# Mutating a nanobody against an archaeal heavy-metal-associated domain

A glutamate at the end of a helix, just beyond a cluster of alanines, marks this site on a heavy-metal-associated domain-containing protein from Candidatus Woesearchaeota archaeon. The binder is a 114-residue nanobody. All structures and binding effects described here are computed, and none is measured.

Target sequence: MTTTTTINVQGMHCQSCEALLTDVLCELPGVKAAKVSLKAKAAQVEFDASEVSEKTLRAAIEAEGYTTN

Starting nanobody: DVQLQESGGGLVQAGGSLRLSCAASGSIDSMNIVGWWRQAPGKEREFVARIRNRVPILLADSVKGRFTISIDSAENTLALQMNRLKPEDTAVYYCFAIGRDVYWGQGTQVTVSS

Computed backbone of the complex, before any changes:
Amino acid sequence: MTTTTTINVQGMHCQSCEALLTDVLCELPGVKAAKVSLKAKAAQVEFDASEVSEKTLRAAIEAEGYTTN
Amino acid sequence: DVQLQESGGGLVQAGGSLRLSCAASGSIDSMNIVGWWRQAPGKEREFVARIRNRVPILLADSVKGRFTISIDSAENTLALQMNRLKPEDTAVYYCFAIGRDVYWGQGTQVTVSS
Repeated sequence: MTTTTTINVQGMHCQSCEALLTDVLCELPGVKAAKVSLKAKAAQVEFDASEVSEKTLRAAIEAEGYTTN
Repeated sequence: DVQLQESGGGLVQAGGSLRLSCAASGSIDSMNIVGWWRQAPGKEREFVARIRNRVPILLADSVKGRFTISIDSAENTLALQMNRLKPEDTAVYYCFAIGRDVYWGQGTQVTVSS
């Protein structure tokens, strides 16, 4: 079952940051799509909750040196 | 399920060095992201360093130039070389790995005396 969540992301400052974080999230098993917006300071992630959790999504974002709320 | 075990912590004087090691029960090379976090008493966990496949290593600004992160594929271990240690580096250091789930070790204490 596919779920969509929006995770606030602090610390992004450029368009290359958006592309990189999008790639990071899409590489995780169970993630179907990710839309990262510098303007919105957020990542919108579509994922299969049976394969990956929001906890893992947040951990991946934080492993890039960003902060999540 | 992946189990992580940290070692190499201890007491060291400021300016000294320590090398932390993290042994994994599963292949570290199969994980999407591996790295280190630390937590000082009464503070939130702090990102230290990570390795992600096919991209440059990322280090926190506070440790750049002093710490080095590496993977030993033959030993299936993740290492953190910590040089020019400061009292502010005192914390419990946790190895982490991210794949289908996020995995944490139990932590190893690093204490830097002035």

Numbering runs sequentially along each chain and follows no antibody scheme. The glutamate is the target's E64, which forms salt bridges with the nanobody's R50 and R52 in CDR2. R52 also pairs with target E27. Nearby, target A59, A60 and A63 offer a small-sided nonpolar surface to the nanobody's I33, F47, F96, I98 and V102.

Every mutation is in the nanobody. Each mutant is built on, and compared with, the best design so far, called the current lead.

## CDR2 at the glutamate

With R50→K, predicted affinity is far lower. R50 rests against target A63 while pairing with E64, whereas the lysine mutant has no reliably modelled binding pose. Lysine keeps the charge, so the position probably also depends on arginine's reach and flat guanidinium group, which can donate several hydrogen bonds.

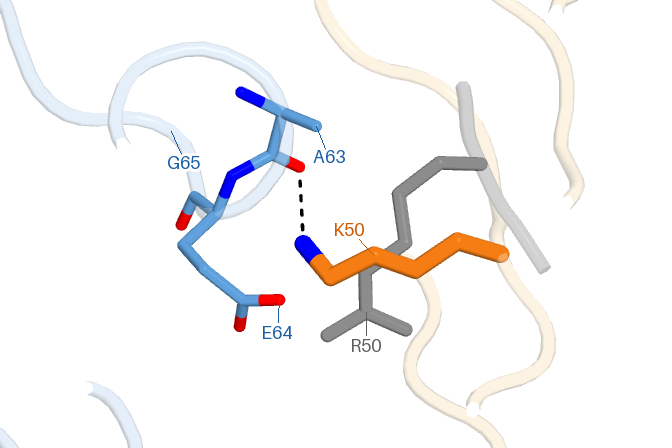
R50→K beside target A63, E64 and G65, with the old side chain gray, the new one orange and target residues blue. Each close-up shows one of several predicted models, with close polar atoms joined by dashes; the text counts only contacts that most of the models share.

R50→Q + L58→F is also predicted to impair binding severely. Glutamine cannot form R50's salt bridge, and phenylalanine puts a ring where CDR2's L58 lies against target E64. The pose is too uncertain to read new contacts from. Losing arginine could be enough, but the phenylalanine's share is unknown.

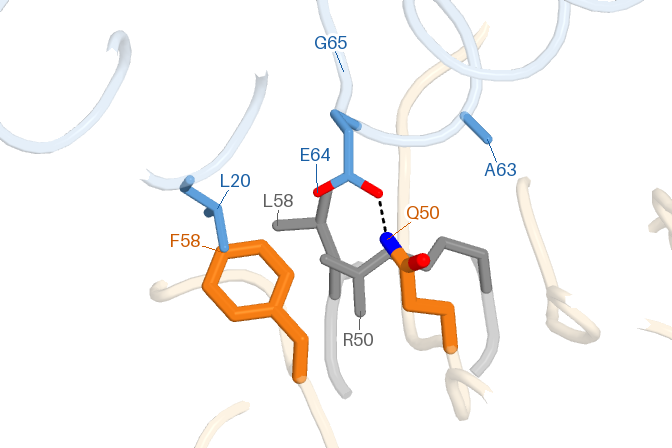
R50→Q + L58→F near target L20, A63, E64 and G65.

## CDR1 and CDR3 along the helices

For I33→K + F96→Y + G99→P, predicted affinity is much lower, and no dependable pose emerges. In the current lead, CDR1's I33 covers target A60 and A63, CDR3's F96 meets A63, and G99 only grazes L28, P29 and T56. A charge or hydroxyl may be poorly accommodated against alanines, and proline may constrain the loop. These effects cannot be separated.

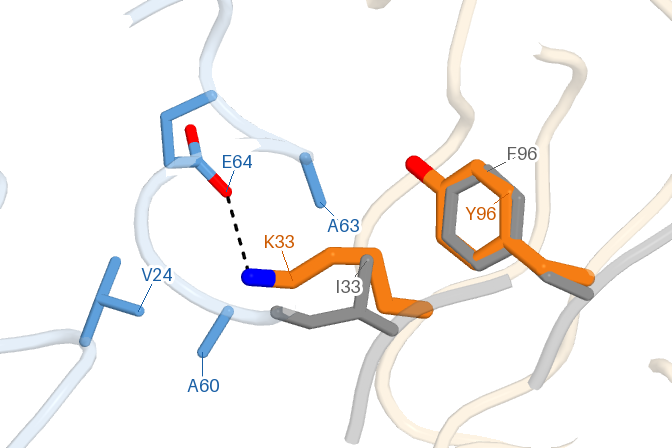
I33→K + F96→Y with target V24, A60, A63 and E64.

I33→V + R100→N leaves predicted affinity about the same. The shorter valine only brushes target A63, and N100 in CDR3 is as loosely engaged as the arginine it replaces. The nanobody's N32 loses its contacts with target E27 and L28, while its D101 gains a hydrogen bond to T56. These changes may offset one another, and the starting design remains the current lead.

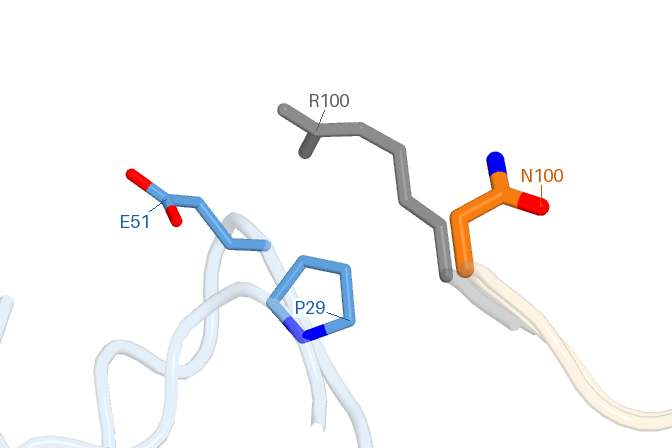
R100→N near target P29 and E51.

N32→R + I33→K is predicted to impair binding greatly. CDR1's N32 normally hydrogen-bonds to the backbone of target E27 and leans on L28, but this mutant cannot be placed with confidence. Both mutants carrying K33 fare badly, which suggests that charge is unwelcome against the alanines, although neither tests it alone.

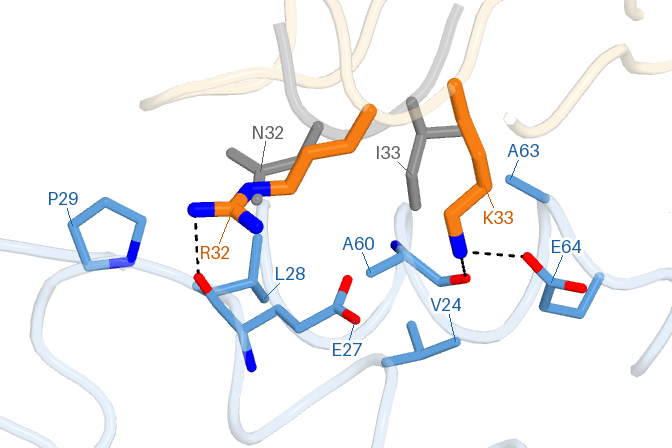
N32→R + I33→K among target V24, E27, L28, P29, A60, A63 and E64.

## The rim around P29 and E27

R100→S gives higher predicted affinity. The arginine only skims target P29, E51, V52 and T56, with no salt bridge to E51, whereas serine settles against P29. A long side chain that does little seems dispensable here, and a smaller one may let the loop sit more comfortably. This mutant becomes the current lead.

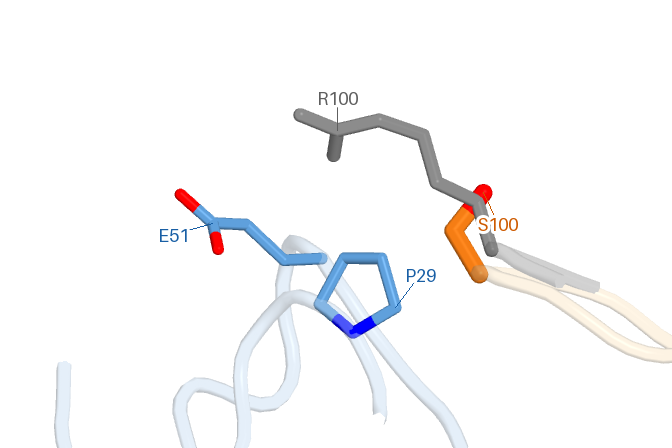
R100→S beside target P29 and E51.

Predicted affinity is lower for N32→I + R52→V. I32 contacts target E27, L28 and P29 but cannot make asparagine's side-chain hydrogen bond. V52 gives up the salt bridges to E27 and E64 and only just reaches V24, against which the nanobody's I33 now packs. The added nonpolar contact apparently fails to repay the lost polar interactions.

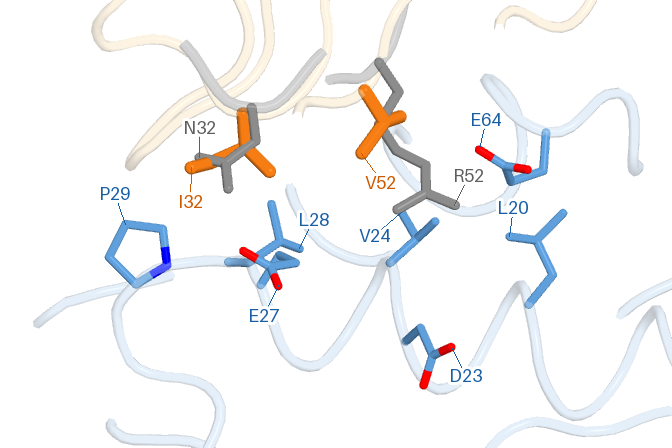
N32→I + R52→V with target L20, D23, V24, E27, L28, P29 and E64.

S100→E makes no clear difference to predicted affinity. Glutamate loses serine's close fit with target P29, while the nanobody's D101 gains a hydrogen bond to T56, perhaps in compensation. Small size is therefore not a strict requirement at position 100. The current lead keeps serine.

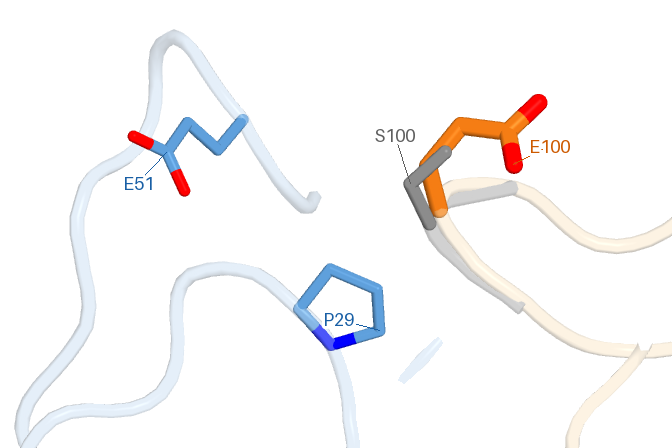
S100→E near target P29 and E51.

## The two ends of the alanine-rich helix

L58→K + G99→S is predicted to improve binding. K58 still lies along target E64, as leucine does, and adds a hydrogen bond to its backbone. Lysine plausibly suits this spot because it combines a hydrocarbon stem with a donor at the tip. S99 remains marginal to the interface, but the backbone of neighbouring S100 now hydrogen-bonds to target T56. Either change could contribute, and both enter the current lead.

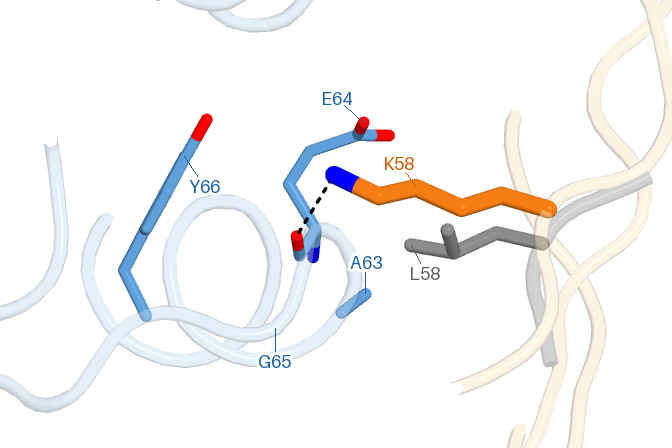
L58→K beside target A63, E64, G65 and Y66.

With R50→H + V102→M, predicted affinity is far lower and the pose becomes uncertain. Histidine is shorter than arginine and usually neutral, making it a poor substitute in the salt bridge to target E64. Methionine lengthens the CDR3 side chain that fits against K55 and A59, but its own effect is not isolated.

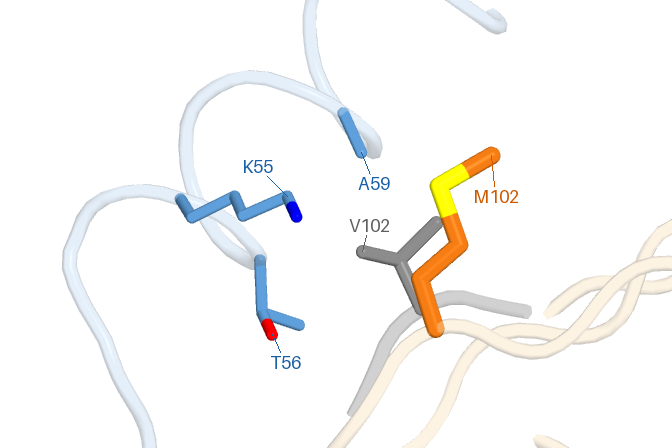
V102→M near target K55, T56 and A59.

Predicted affinity is higher for R54→G + P56→D + D101→N, although none of these residues makes substantial contact. In CDR2, position 54 has no steady partner before or after, and D56 only grazes target L20. In CDR3, N101 skims target T56 much as aspartate does. The new interaction is a hydrogen bond from the nanobody's unchanged N53 to target E27, possibly because its mutated neighbours let CDR2 adjust. All three mutations are carried into the current lead.

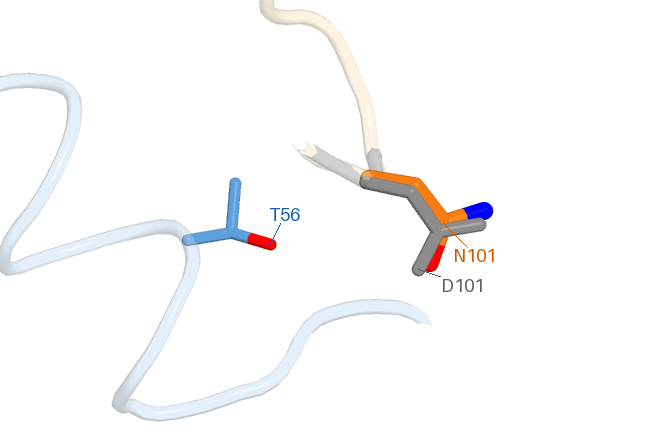
D101→N beside target T56.

V102→H is predicted to impair binding. Histidine preserves valine's packing against target K55 and A59, and it also contacts and hydrogen-bonds to T56. However, the bond from the nanobody's S100 backbone to T56 disappears. The larger ring may disturb the loop, so a new hydrogen bond need not be a net gain.

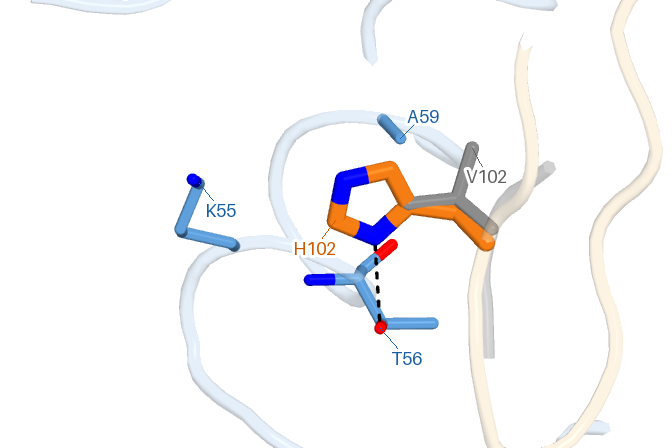
V102→H with target K55, T56 and A59.

## Polar contacts on the acidic face

N32→L + N101→L has lower predicted affinity. L32 lies against target E27 and L28 without the backbone hydrogen bond, while L101 remains barely in reach of T56. Together with the I32 mutant, this hints that position 32 benefits from a polar side chain, though both carry a second mutation.

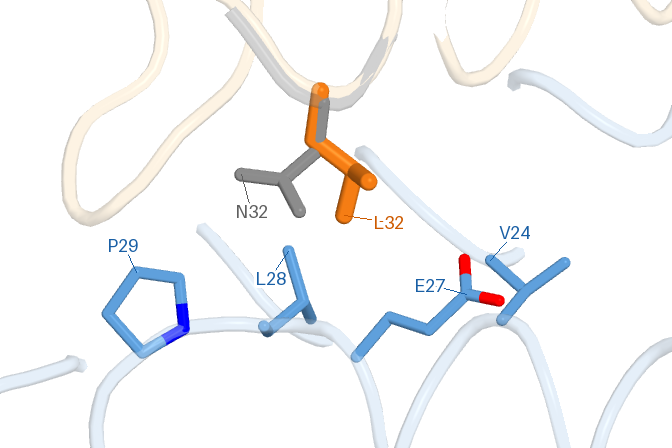
N32→L near target V24, E27, L28 and P29.

For R50→H + S99→F, predicted affinity is much lower despite several new contacts. H50 packs against target E64 and hydrogen-bonds to it and to the A63 backbone, while the nanobody's K58 takes up a salt bridge with E64. F99 reaches target P29, and S100 loses its contact there. These gains seem not to replace R50's salt bridge, but the bulky phenylalanine may also carry a cost.

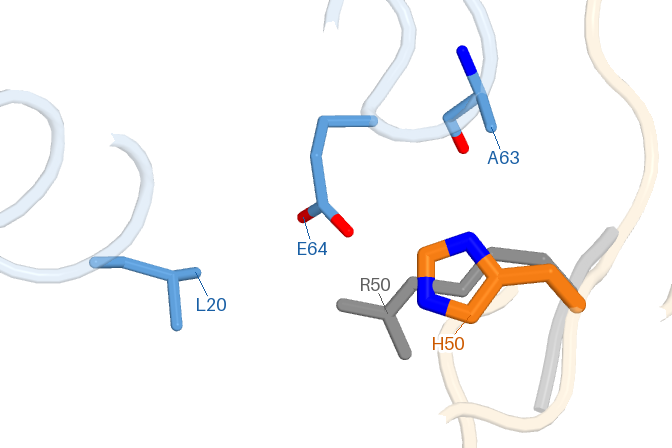
R50→H with target L20, A63 and E64.

I33→V + R50→W + I98→T is predicted to impair binding severely, leaving no trustworthy pose. Tryptophan puts a large neutral ring opposite target E64. Valine shortens the side chain on A60, and threonine makes the one on A59 smaller and more polar. The result fits the other R50 replacements without assigning the loss to any one mutation.

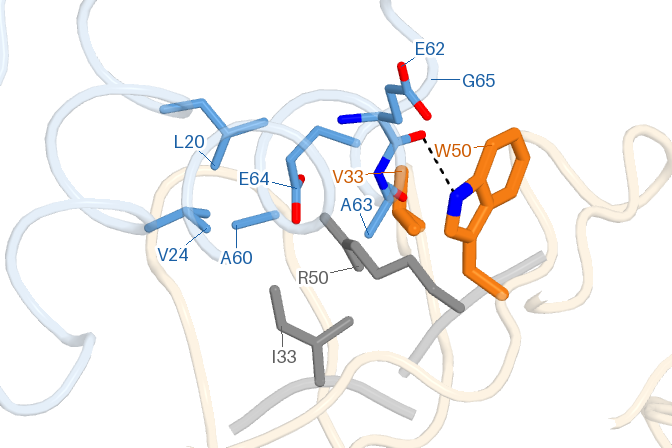
I33→V + R50→W among target L20, V24, A60, E62, A63, E64 and G65.

R52→K lowers predicted affinity. Like arginine in the current lead, lysine packs against target V24 and pairs with E27, so the local contacts do not explain the loss. The nanobody's S100 does leave target P29, but the S100→E mutant gives up that packing without a clear penalty.

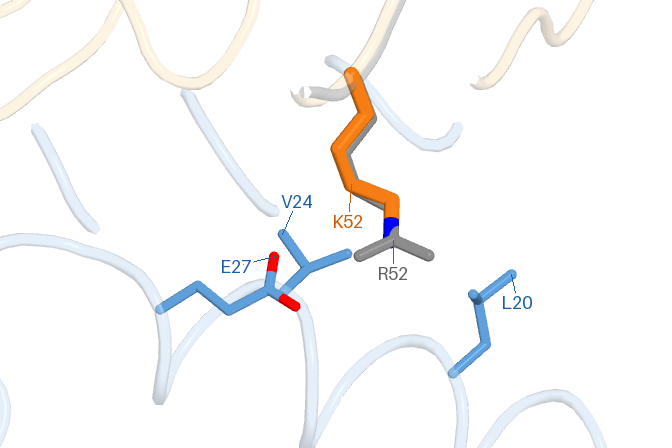
R52→K beside target L20, V24 and E27.

## The assembled interface

The best design carries R54→G + P56→D + L58→K + G99→S + R100→S + D101→N. Its predicted affinity is far higher than the starting nanobody's, and its interface is modelled with moderate confidence.

Final nanobody: DVQLQESGGGLVQAGGSLRLSCAASGSIDSMNIVGWWRQAPGKEREFVARIRNGVDIKLADSVKGRFTISIDSAENTLALQMNRLKPEDTAVYYCFAISSNVYWGQGTQVTVSS

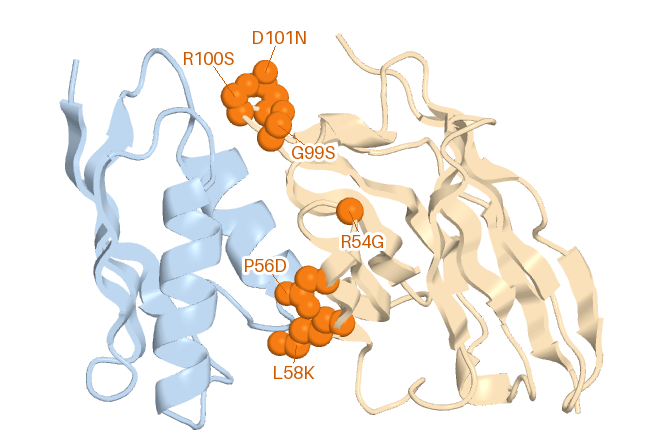
The final complex, with the target pale blue, the nanobody pale orange and side chains that differ from the start as orange spheres.

The predictions favor arginine at nanobody position 50, facing target E64, and at 52, facing E27 and V24. Even lysine does worse at both. They also favor keeping K58, N32 and N53, which hydrogen-bond to the E64 backbone, the E27 backbone and E27 respectively.

Between these polar anchors, the favored surface is nonpolar: I33 on target A60, F47 on A63 and G65, F96 on A63, I98 on A59, and a compact V102 on K55 and A59. Framework W37 and R45 meet target E62, although neither they nor F47 are tested by mutation. At the rim, serine is favored over arginine at position 100, with glutamate tolerated.

The changes to avoid are replacing either anchoring arginine and putting histidine at 102. With less certainty, since they appear only in combinations, the predictions also disfavor lysine at 33, hydrophobic replacements at 32, and proline or phenylalanine at 99.